Sequence changes in a minibinder against a DUF3368 protein

The target is a DUF3368 domain-containing protein from Caldilineae.

Target sequence: MNALLDNTVLSNFAVIQRADLIELVLAADAATTRAVLEEHAVGVETGRLPACDWSRLAVLDVTDTAKHLYRQLRVHLGRGEAACLAVARTEGHRVFTDDRDARRFAMQLQVPISGTLGILVLAVDKGILTLEEGDHYLGHMIEAGYRAPFATLVTLLR

Starting binder sequence: MTIDQLLYAANEYIFLAEKSSYTIEEAANIIKRLIGQFEDKEEAKRIVKENFEGVNETARKFVEAVLS

Predicted structure:
């Protein structure tokens, strides 16, 4: 099982210049799709995002068995979101997304999900970040446009 | 707290339990605390069950613990 990250999650970690946290927290499980990387690259090319090194993420393809579901999801979702959900449903992965519609479709498809907050909480629990550092990064993401469901991590910890 | 926030948190705690960062009991206790903030606690429990019991084995065990 891999953790398939969509552009909403990659973008949050790019904005705070901590793409390394994804590898530190998720290690070898961290993956994405070509469609996500293409979407992310537009944000870098247009100056909305700083450049980040994503070369350590595994890249999974939309296989023939996933293509029908992918096409169905594309009616409602962007290419990266549809690719992540179609591959995850077909091959048994978790999807990391902060997009409300993608999370709703994941729940309907019974695809396990998480997002930016799960990575931050796990980083704090593993001692990679202090709670104060985690809240600081979350605040930065929110200032940059992340519509977070919680403004601080403290509600989500032991 | 909204139902959307509760469902968001439940997804994250199922993930954290899957990673063994939290035990299923610890994750469930956090979600019970959040459910405690709702006027209709039985409705909140039902919505959690409906959304998560069929996702995978960790989610099923999590739902059992939340409802216990």
């Amino acid at each position: 099982m891999n953790a398939l990250l969509d552009n909403t999650v990659l973008s949050n970690f790019a904005v705070i210049q901590r793409a390394d946290l994804i590898e530190l927290v998720l290690a070898a499980d961290a993956a994405t799709t070509r469609a996500v990387l293409e979407e992310h690259a537009v944000g870098v090319e247009t100056g909305r995002l700083p450049a980040c090194d994503w070369s350590r993420l595994a890249v999974l393809d939309v296989t023939d068995t996933a293509k029908h579901l992918y096409r169905q999801l594309r009616v409602h979702l962007g290419r990266g979101e549809a690719a992540c959900l179609a591959v995850a449903r077909t091959e048994g992965h978790r999807v990391f997304t902060d997009d409300r519609d993608a999370r709703r479709f994941a729940m309907q498809l019974q695809v396990p999900i998480s997002g930016t907050l799960g990575i931050l909480v796990l980083a704090v629990d593993k001692g990679i970040l202090t709670l104060e550092e985690g809240d600081h990064y979350l605040g930065h993401m929110i200032e940059a446009g992340y519509r977070a469901p919680f403004a601080t991590l403290v509600t989500l910890l032991r | 707290m909204t139902i959307d926030q509760l469902l968001y948190a439940a997804n994250e705690y199922i993930f954290l339990a899957e990673k063994s960062s939290y035990t299923i009991e610890e994750a469930a206790n956090i979600i019970k605390r959040l459910i405690g903030q709702f006027e209709d606690k039985e409705e909140a429990k039902r919505i959690v069950k409906e959304n998560f019991e069929g996702v995978n084995e960790t989610a099923r065990k999590f739902v059992e613990a939340v409802l216990s």

All structures and binding effects described here are computed predictions, and none has been measured.

1. The first mutant makes two binder changes, Phe15Lys in helix 1 and Asn56Asp in a loop. Phe15 nestles among the target's Leu26, Arg94, Phe96, Ser114, Gly118 and Leu122, while Asn56 only grazes the target. Predicted binding is greatly reduced, and the starting design remains the template. No reliable bound arrangement emerges. Burying a charge in a largely hydrophobic pocket is the likely problem, though the changes are not tested separately.

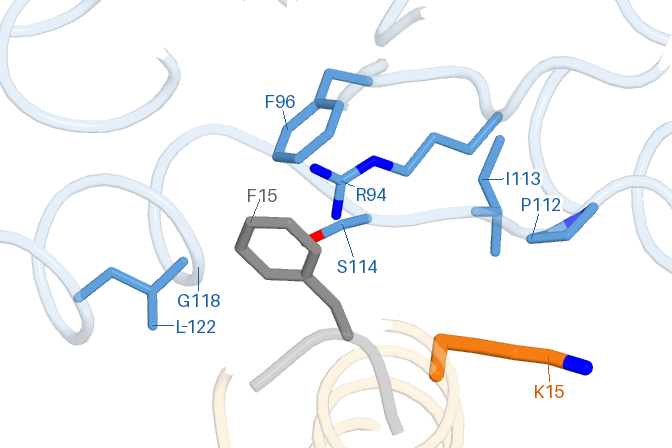
Phe15Lys, with the old side chain in gray, the new one in orange, and target residues including Arg94, Phe96 and Leu122 in blue. Here and below, any dashes link polar atoms that lie close in one sampled model; the text goes by what most predictions agree on, which may be fewer bonds.

2. Met1Arg, Ser20Gly and Ser21Arg all fall in loops. Met1 rests on target Phe150, Ser20 has no lasting contact, and Ser21 hydrogen-bonds to target Asp125 and Arg158. This mutant comes out ahead in the prediction and becomes the template. Arg21 forms a salt bridge with target Asp125 and a hydrogen bond to the backbone of target Leu157, while Arg1 and Gly20 stay free. The charge pair may help, as may glycine's flexibility.

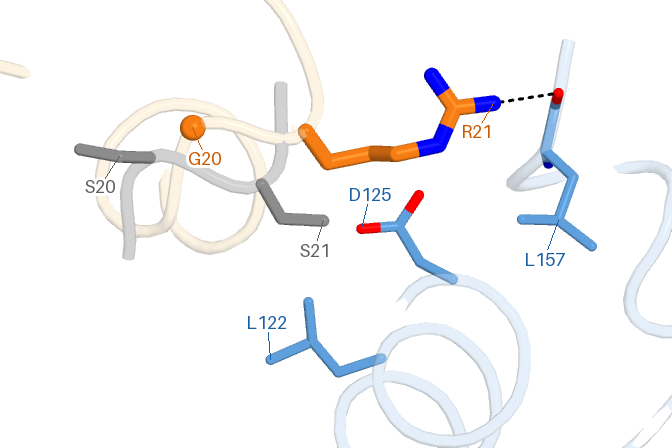
Ser21Arg and Ser20Gly, with target Leu122, Asp125 and Leu157.

3. Tyr13Leu in helix 1 is paired with Ile31Ala in helix 2. Tyr13 lies against target Leu156 and hydrogen-bonds to the backbone of target Thr155, whereas Ile31 has no regular partner on the target. Predicted binding is improved, and both changes enter the template. Leu13 keeps the Leu156 contact without the hydrogen bond, suggesting that hydrophobic contact is enough here. Either change could supply the gain.

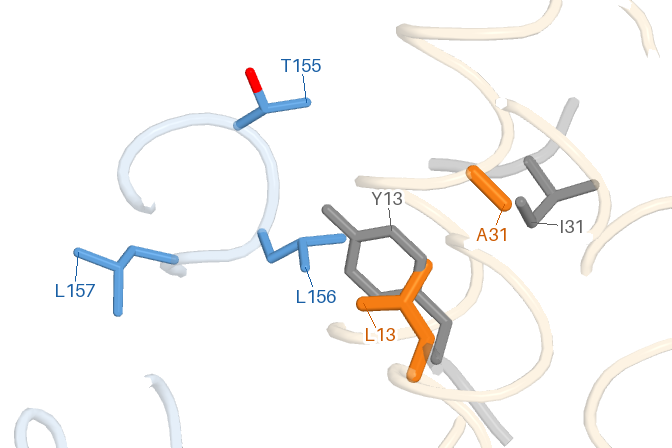
Tyr13Leu and Ile31Ala, with target Thr155, Leu156 and Leu157.

4. Next come Tyr8Ala in helix 1 and Gly54His in helix 3. Tyr8 hydrogen-bonds to the target's Asp98 and Tyr146 and leans on its Arg103, Leu117 and Pro149, while Gly54 brushes target Gln110. Predicted binding is essentially unchanged, so the template stays. Ala8 retains only Pro149, and His54 remains peripheral. Binder Glu12 gains contact with target Leu117 and Gly118, perhaps offsetting the missing ring.

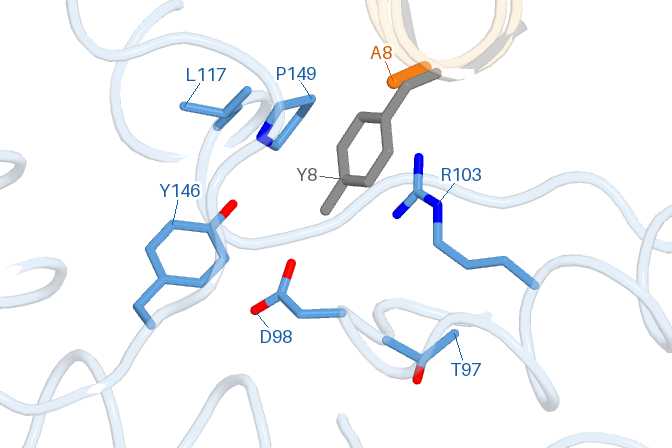
Tyr8Ala, with target Asp98, Arg103, Leu117, Tyr146 and Pro149.

5. Leu16Ala and Glu18Arg, both in helix 1, accompany Gly54Ile. Leu16 sits against target Val121 and Leu122, Glu18 forms a salt bridge with target Arg94, and Gly54 skims target Gln110. The modelled interface deteriorates sharply, and the changes are dropped. Ala16 loses the hydrophobic contacts, Arg18 loses the salt bridge, and Ile54 adds little. Uncovering the hydrophobic patch and placing a positive charge near Arg94 could both be costly.

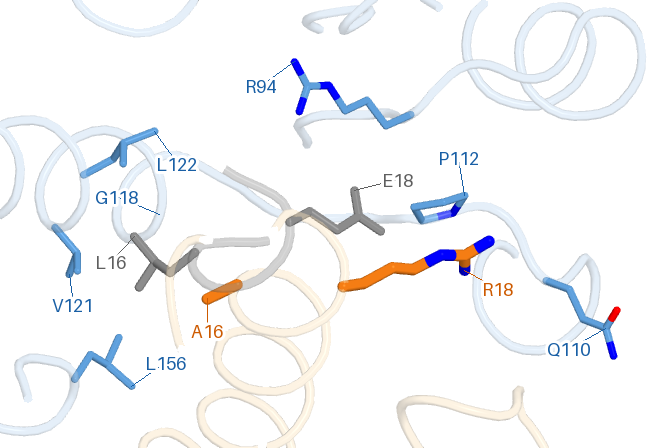
Leu16Ala and Glu18Arg, with target Arg94, Val121 and Leu122.

6. Gln5Val and Glu18Ser alter opposite ends of helix 1. Gln5 touches target Phe150 and hydrogen-bonds to the backbone of target Pro149, while Glu18 pairs with target Arg94. The mutant comes out about level in the prediction and is not carried forward. Val5 still meets Phe150, and Ser18 hydrogen-bonds to Arg94, so each probably preserves enough of the old interaction.

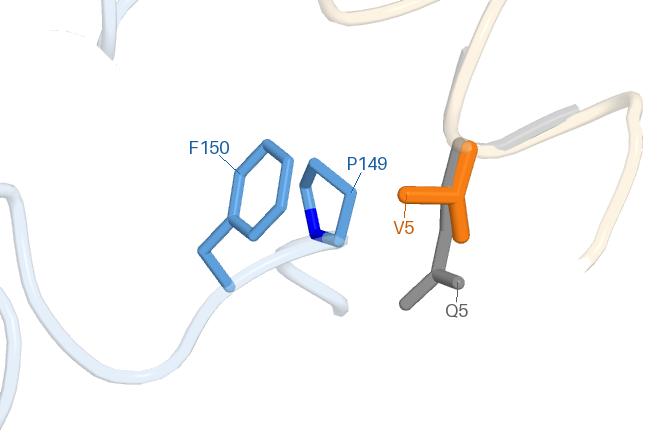
Gln5Val, with target Pro149 and Phe150.

7. Tyr8Phe and Glu12Ile lie a turn apart on helix 1. Tyr8 hydrogen-bonds to target Asp98 and Tyr146. Glu12 makes a salt bridge with the target's Arg103 and hydrogen bonds to its Ser114 and the backbone of its Gly115 and Gly118. Predicted binding is about the same, leaving the template in place. Phe8 keeps the ring contacts, and Ile12 fits against target Leu117, Gly118 and Leu156. Hydrophobic contact may make up for the lost polar bonds.

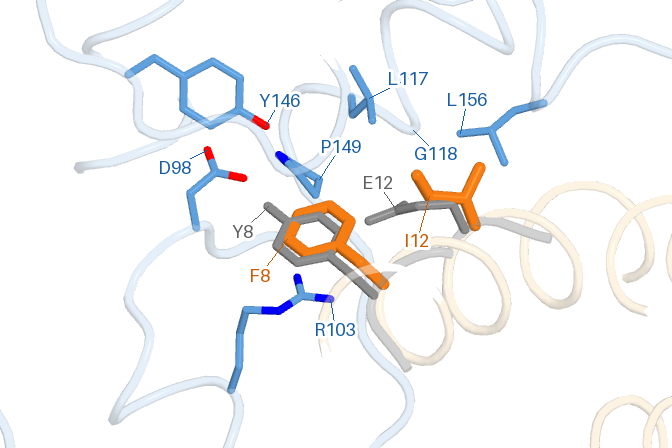
Tyr8Phe and Glu12Ile, with target Asp98, Arg103, Leu117, Tyr146 and Leu156.

8. Asp4Val in helix 1 joins Gly54Ser and Val55Ser in helix 3. On the target, Asp4 forms a salt bridge with Arg100, Gly54 grazes Gln110, and Val55 rests on Gln110 and Pro112. The modelled interface holds steady, and the template is retained. Val4 and Ser55 make no lasting contacts, and Ser54 stays marginal. The lost interactions appear to contribute little.

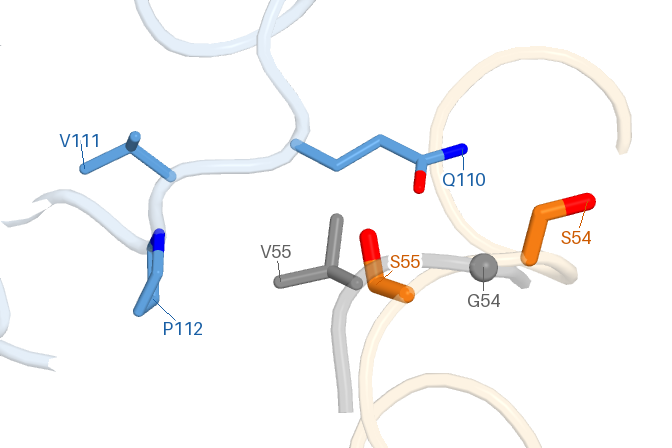
Val55Ser and Gly54Ser, with target Gln110, Val111 and Pro112.

9. This mutant combines Glu12Asp and Leu13Phe in helix 1 with Tyr22Met in the following loop. Glu12 holds its polar network around target Arg103 and Ser114, and Leu13 touches target Leu156. Tyr22 lies along target Arg158 and hydrogen-bonds to the target backbone there and at Leu156. The mutant falls far behind in the prediction and is set aside. It cannot be placed reliably on the target, so contacts offer no explanation. Aspartate may be too short for the network, or phenylalanine too bulky, and methionine could also contribute.

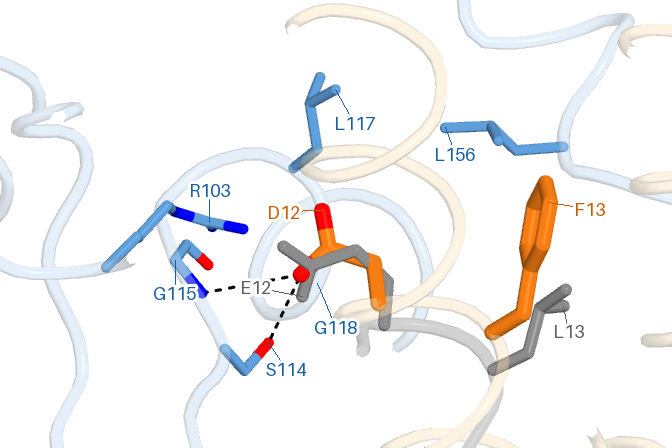
Glu12Asp and Leu13Phe, with target Arg103, Ser114, Gly115 and Leu156.

10. Ile14Asp in helix 1 comes with the loop changes Arg21Val and Tyr22Asp. Ile14 just reaches target Arg94, Arg21 pairs with the target's Asp125 and touches its Leu122 and Lys126, and Tyr22 engages target Leu156 and Arg158. Predicted binding is strongly reduced, so the template stands. Asp14 gains a salt bridge to Arg94, but Val21 merely touches Asp125 and Asp22 disengages. Losing the loop's hold on the target's tail plausibly outweighs the new charge pair.

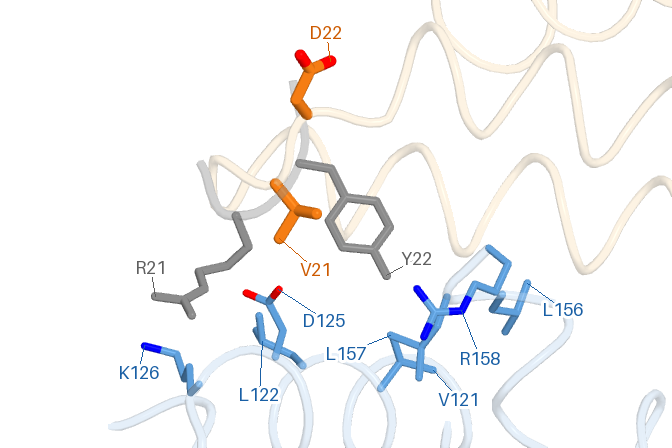
Arg21Val and Tyr22Asp, with target Asp125, Lys126, Leu156 and Arg158.

11. Tyr8Leu is combined with Phe52Trp in helix 3. Tyr8 contacts the target's Asp98, Arg103, Leu117, Tyr146 and Pro149, and Phe52 leans on target Met107. The modelled interface deteriorates greatly, and neither change is kept. Leu8 retains Arg103 and Pro149, while Trp52 reaches target Met107 and Ile113. These contacts do not explain the loss. Since mutant 4 tolerates alanine at position 8, tryptophan's bulk or leucine's branched shape is a likelier cause than the missing hydrogen bonds.

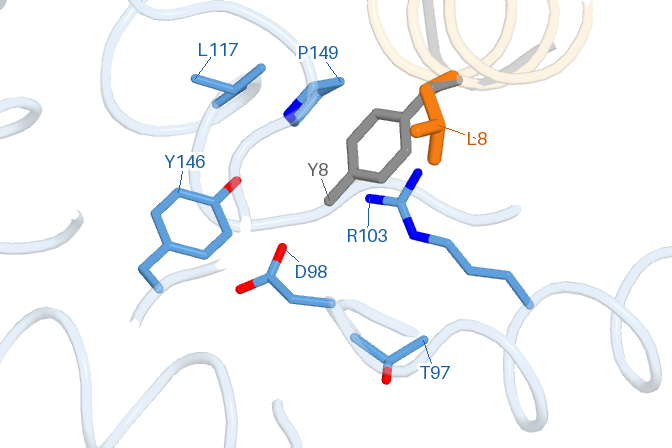
Tyr8Leu, with target Asp98, Arg103, Leu117, Tyr146 and Pro149.

12. Arg21Gly and Tyr22Leu replace the loop residues that pair with target Asp125 and lie along target Arg158, respectively. Predicted binding is roughly unchanged, and the template carries on. Gly21 keeps a backbone hydrogen bond to Arg158, and Leu22 still rests against that residue. Binder helix 2 also gains contacts with the target's tail. The salt bridge seems dispensable when this tail stays engaged.

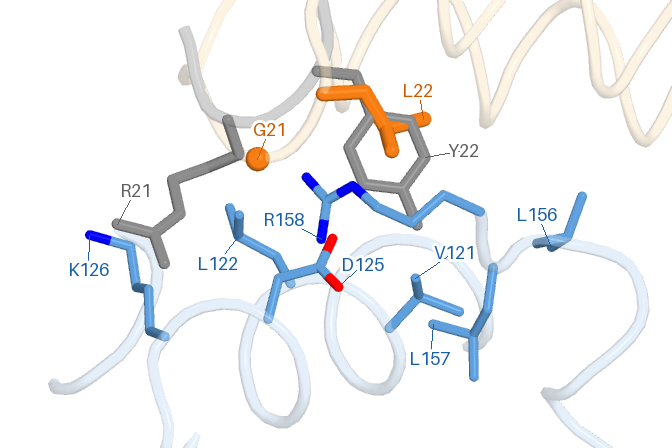
Arg21Gly and Tyr22Leu, with target Asp125, Leu156, Leu157 and Arg158.

13. Lys19Ile, at the end of helix 1, is paired with Tyr22Asn. Lys19 forms a salt bridge with target Asp29 and touches target Leu122, while Tyr22 holds target Leu156 and Arg158. In the prediction this mutant comes out far behind, and it is discarded. Ile19 keeps only Leu122, and Asn22 loses touch with the target. As in mutant 10, a short polar residue may suit position 22 poorly, although the lost salt bridge could matter too.

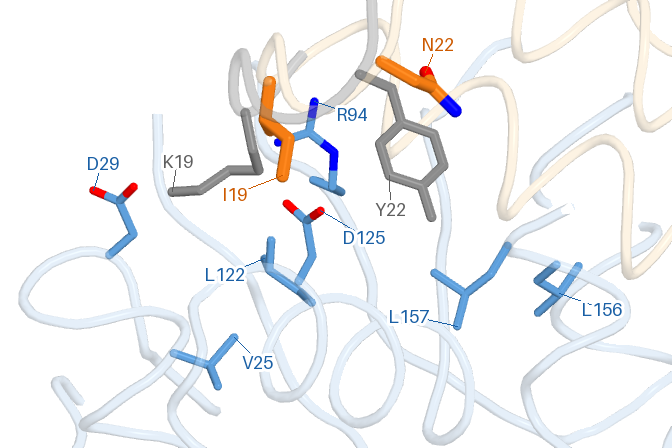
Tyr22Asn and Lys19Ile, with target Asp29, Leu122, Leu156 and Leu157.

14. Asn11Gly in helix 1 accompanies Arg21Ser, which restores the starting loop residue. Asn11 touches target Ile113, and Arg21 spans target Leu122, Asp125 and Lys126. The modelled interface improves, making this the template. Gly11 makes only glancing contacts, Ser21 hydrogen-bonds to target Asp125 and Arg158, and binder Glu12 gains contact with target Gly118 while nearing the like-charged target Asp98. Removing the side chain at position 11 may let the helix settle closer, but neither change is isolated.

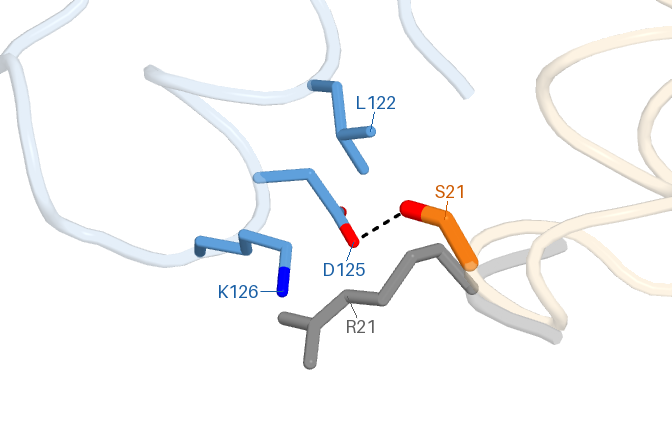
Arg21Ser, with target Leu122, Asp125 and Lys126.

15. Gln5Ser and Ser21Gly shorten two side chains. Gln5 contacts target Pro149 and Phe150, and the Ser21 side chain hydrogen-bonds to target Asp125. Predicted binding is effectively unchanged, and the template stays. Ser5 still touches Phe150, Gly21 keeps the backbone bond to target Arg158, and binder Tyr22 picks up target Asp125 and Leu157. In line with mutants 6 and 12, polar side-chain bonds at these positions look optional.

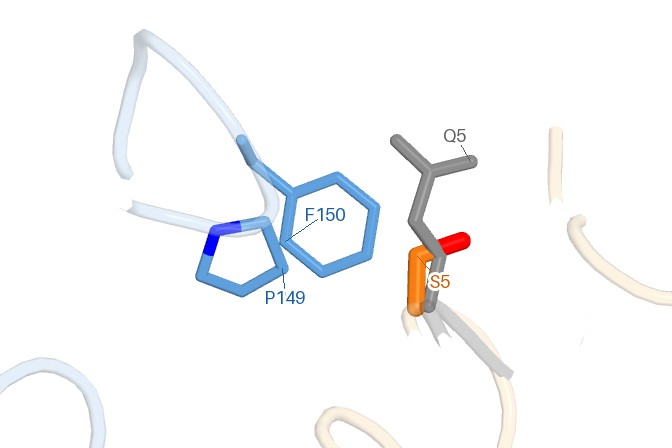
Gln5Ser, with target Pro149 and Phe150.

16. Asp4Gln, Phe15Ile and Leu16Phe all sit in helix 1. Asp4 forms salt bridges with target Arg100 and Arg104, Phe15 fills the pocket by target Leu26 and Phe96, and Leu16 covers target Val121 and Leu122. The mutant draws about level in the prediction and is not adopted. Gln4 disengages, and Ile15 contacts only target Arg94, Pro112 and Ser114. Phe16 covers target Gly118, Val121 and Leu122, so its ring may compensate for its smaller neighbour.

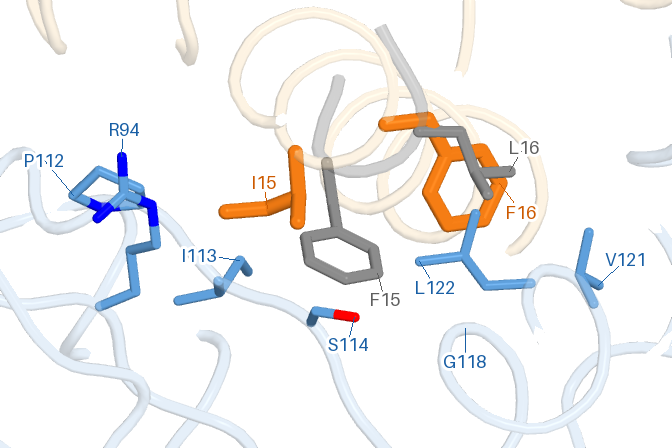
Phe15Ile and Leu16Phe, with target Arg94, Pro112, Ser114, Gly118, Val121 and Leu122.

The best design overall is mutant 14, which comes out far ahead of the start in the prediction. It carries Met1Arg, Asn11Gly, Tyr13Leu, Ser20Gly and Ile31Ala.

Final binder sequence: RTIDQLLYAAGELIFLAEKGSYTIEEAANIAKRLIGQFEDKEEAKRIVKENFEGVNETARKFVEAVLS

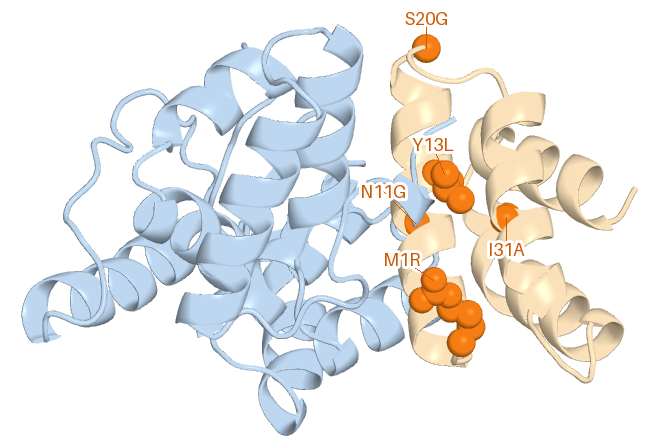
The final complex, with the target in pale blue, the binder in pale orange, and side chains that differ from the start as orange spheres.

Against this target, the predictions favor a helix with substantial hydrophobic side chains at binder positions 15 and 16, facing target Phe96, Val121 and Leu122, and leucine at 13 against target Leu156. Position 12 accepts glutamate for the polar network around target Arg103, or isoleucine for the adjacent hydrophobic surface. Tyrosine or leucine at 22 holds target Arg158, supported by binder helix 2. The best design also pairs Glu18 with target Arg94 and Lys19 with target Asp29, and has glycine at 11 and 20. Binder positions 4, 5, 21 and 55 appear more forgiving, and 8 accepts tyrosine, phenylalanine or alanine.

The predictions disfavor mutants with lysine at 15, alanine at 16 alongside arginine at 18, or a short polar residue at 22. They also disfavor Leu8 with Trp52, and Asp12 with Phe13 and Met22. Each of these binder changes comes in a combination, so the share of any single residue remains an inference.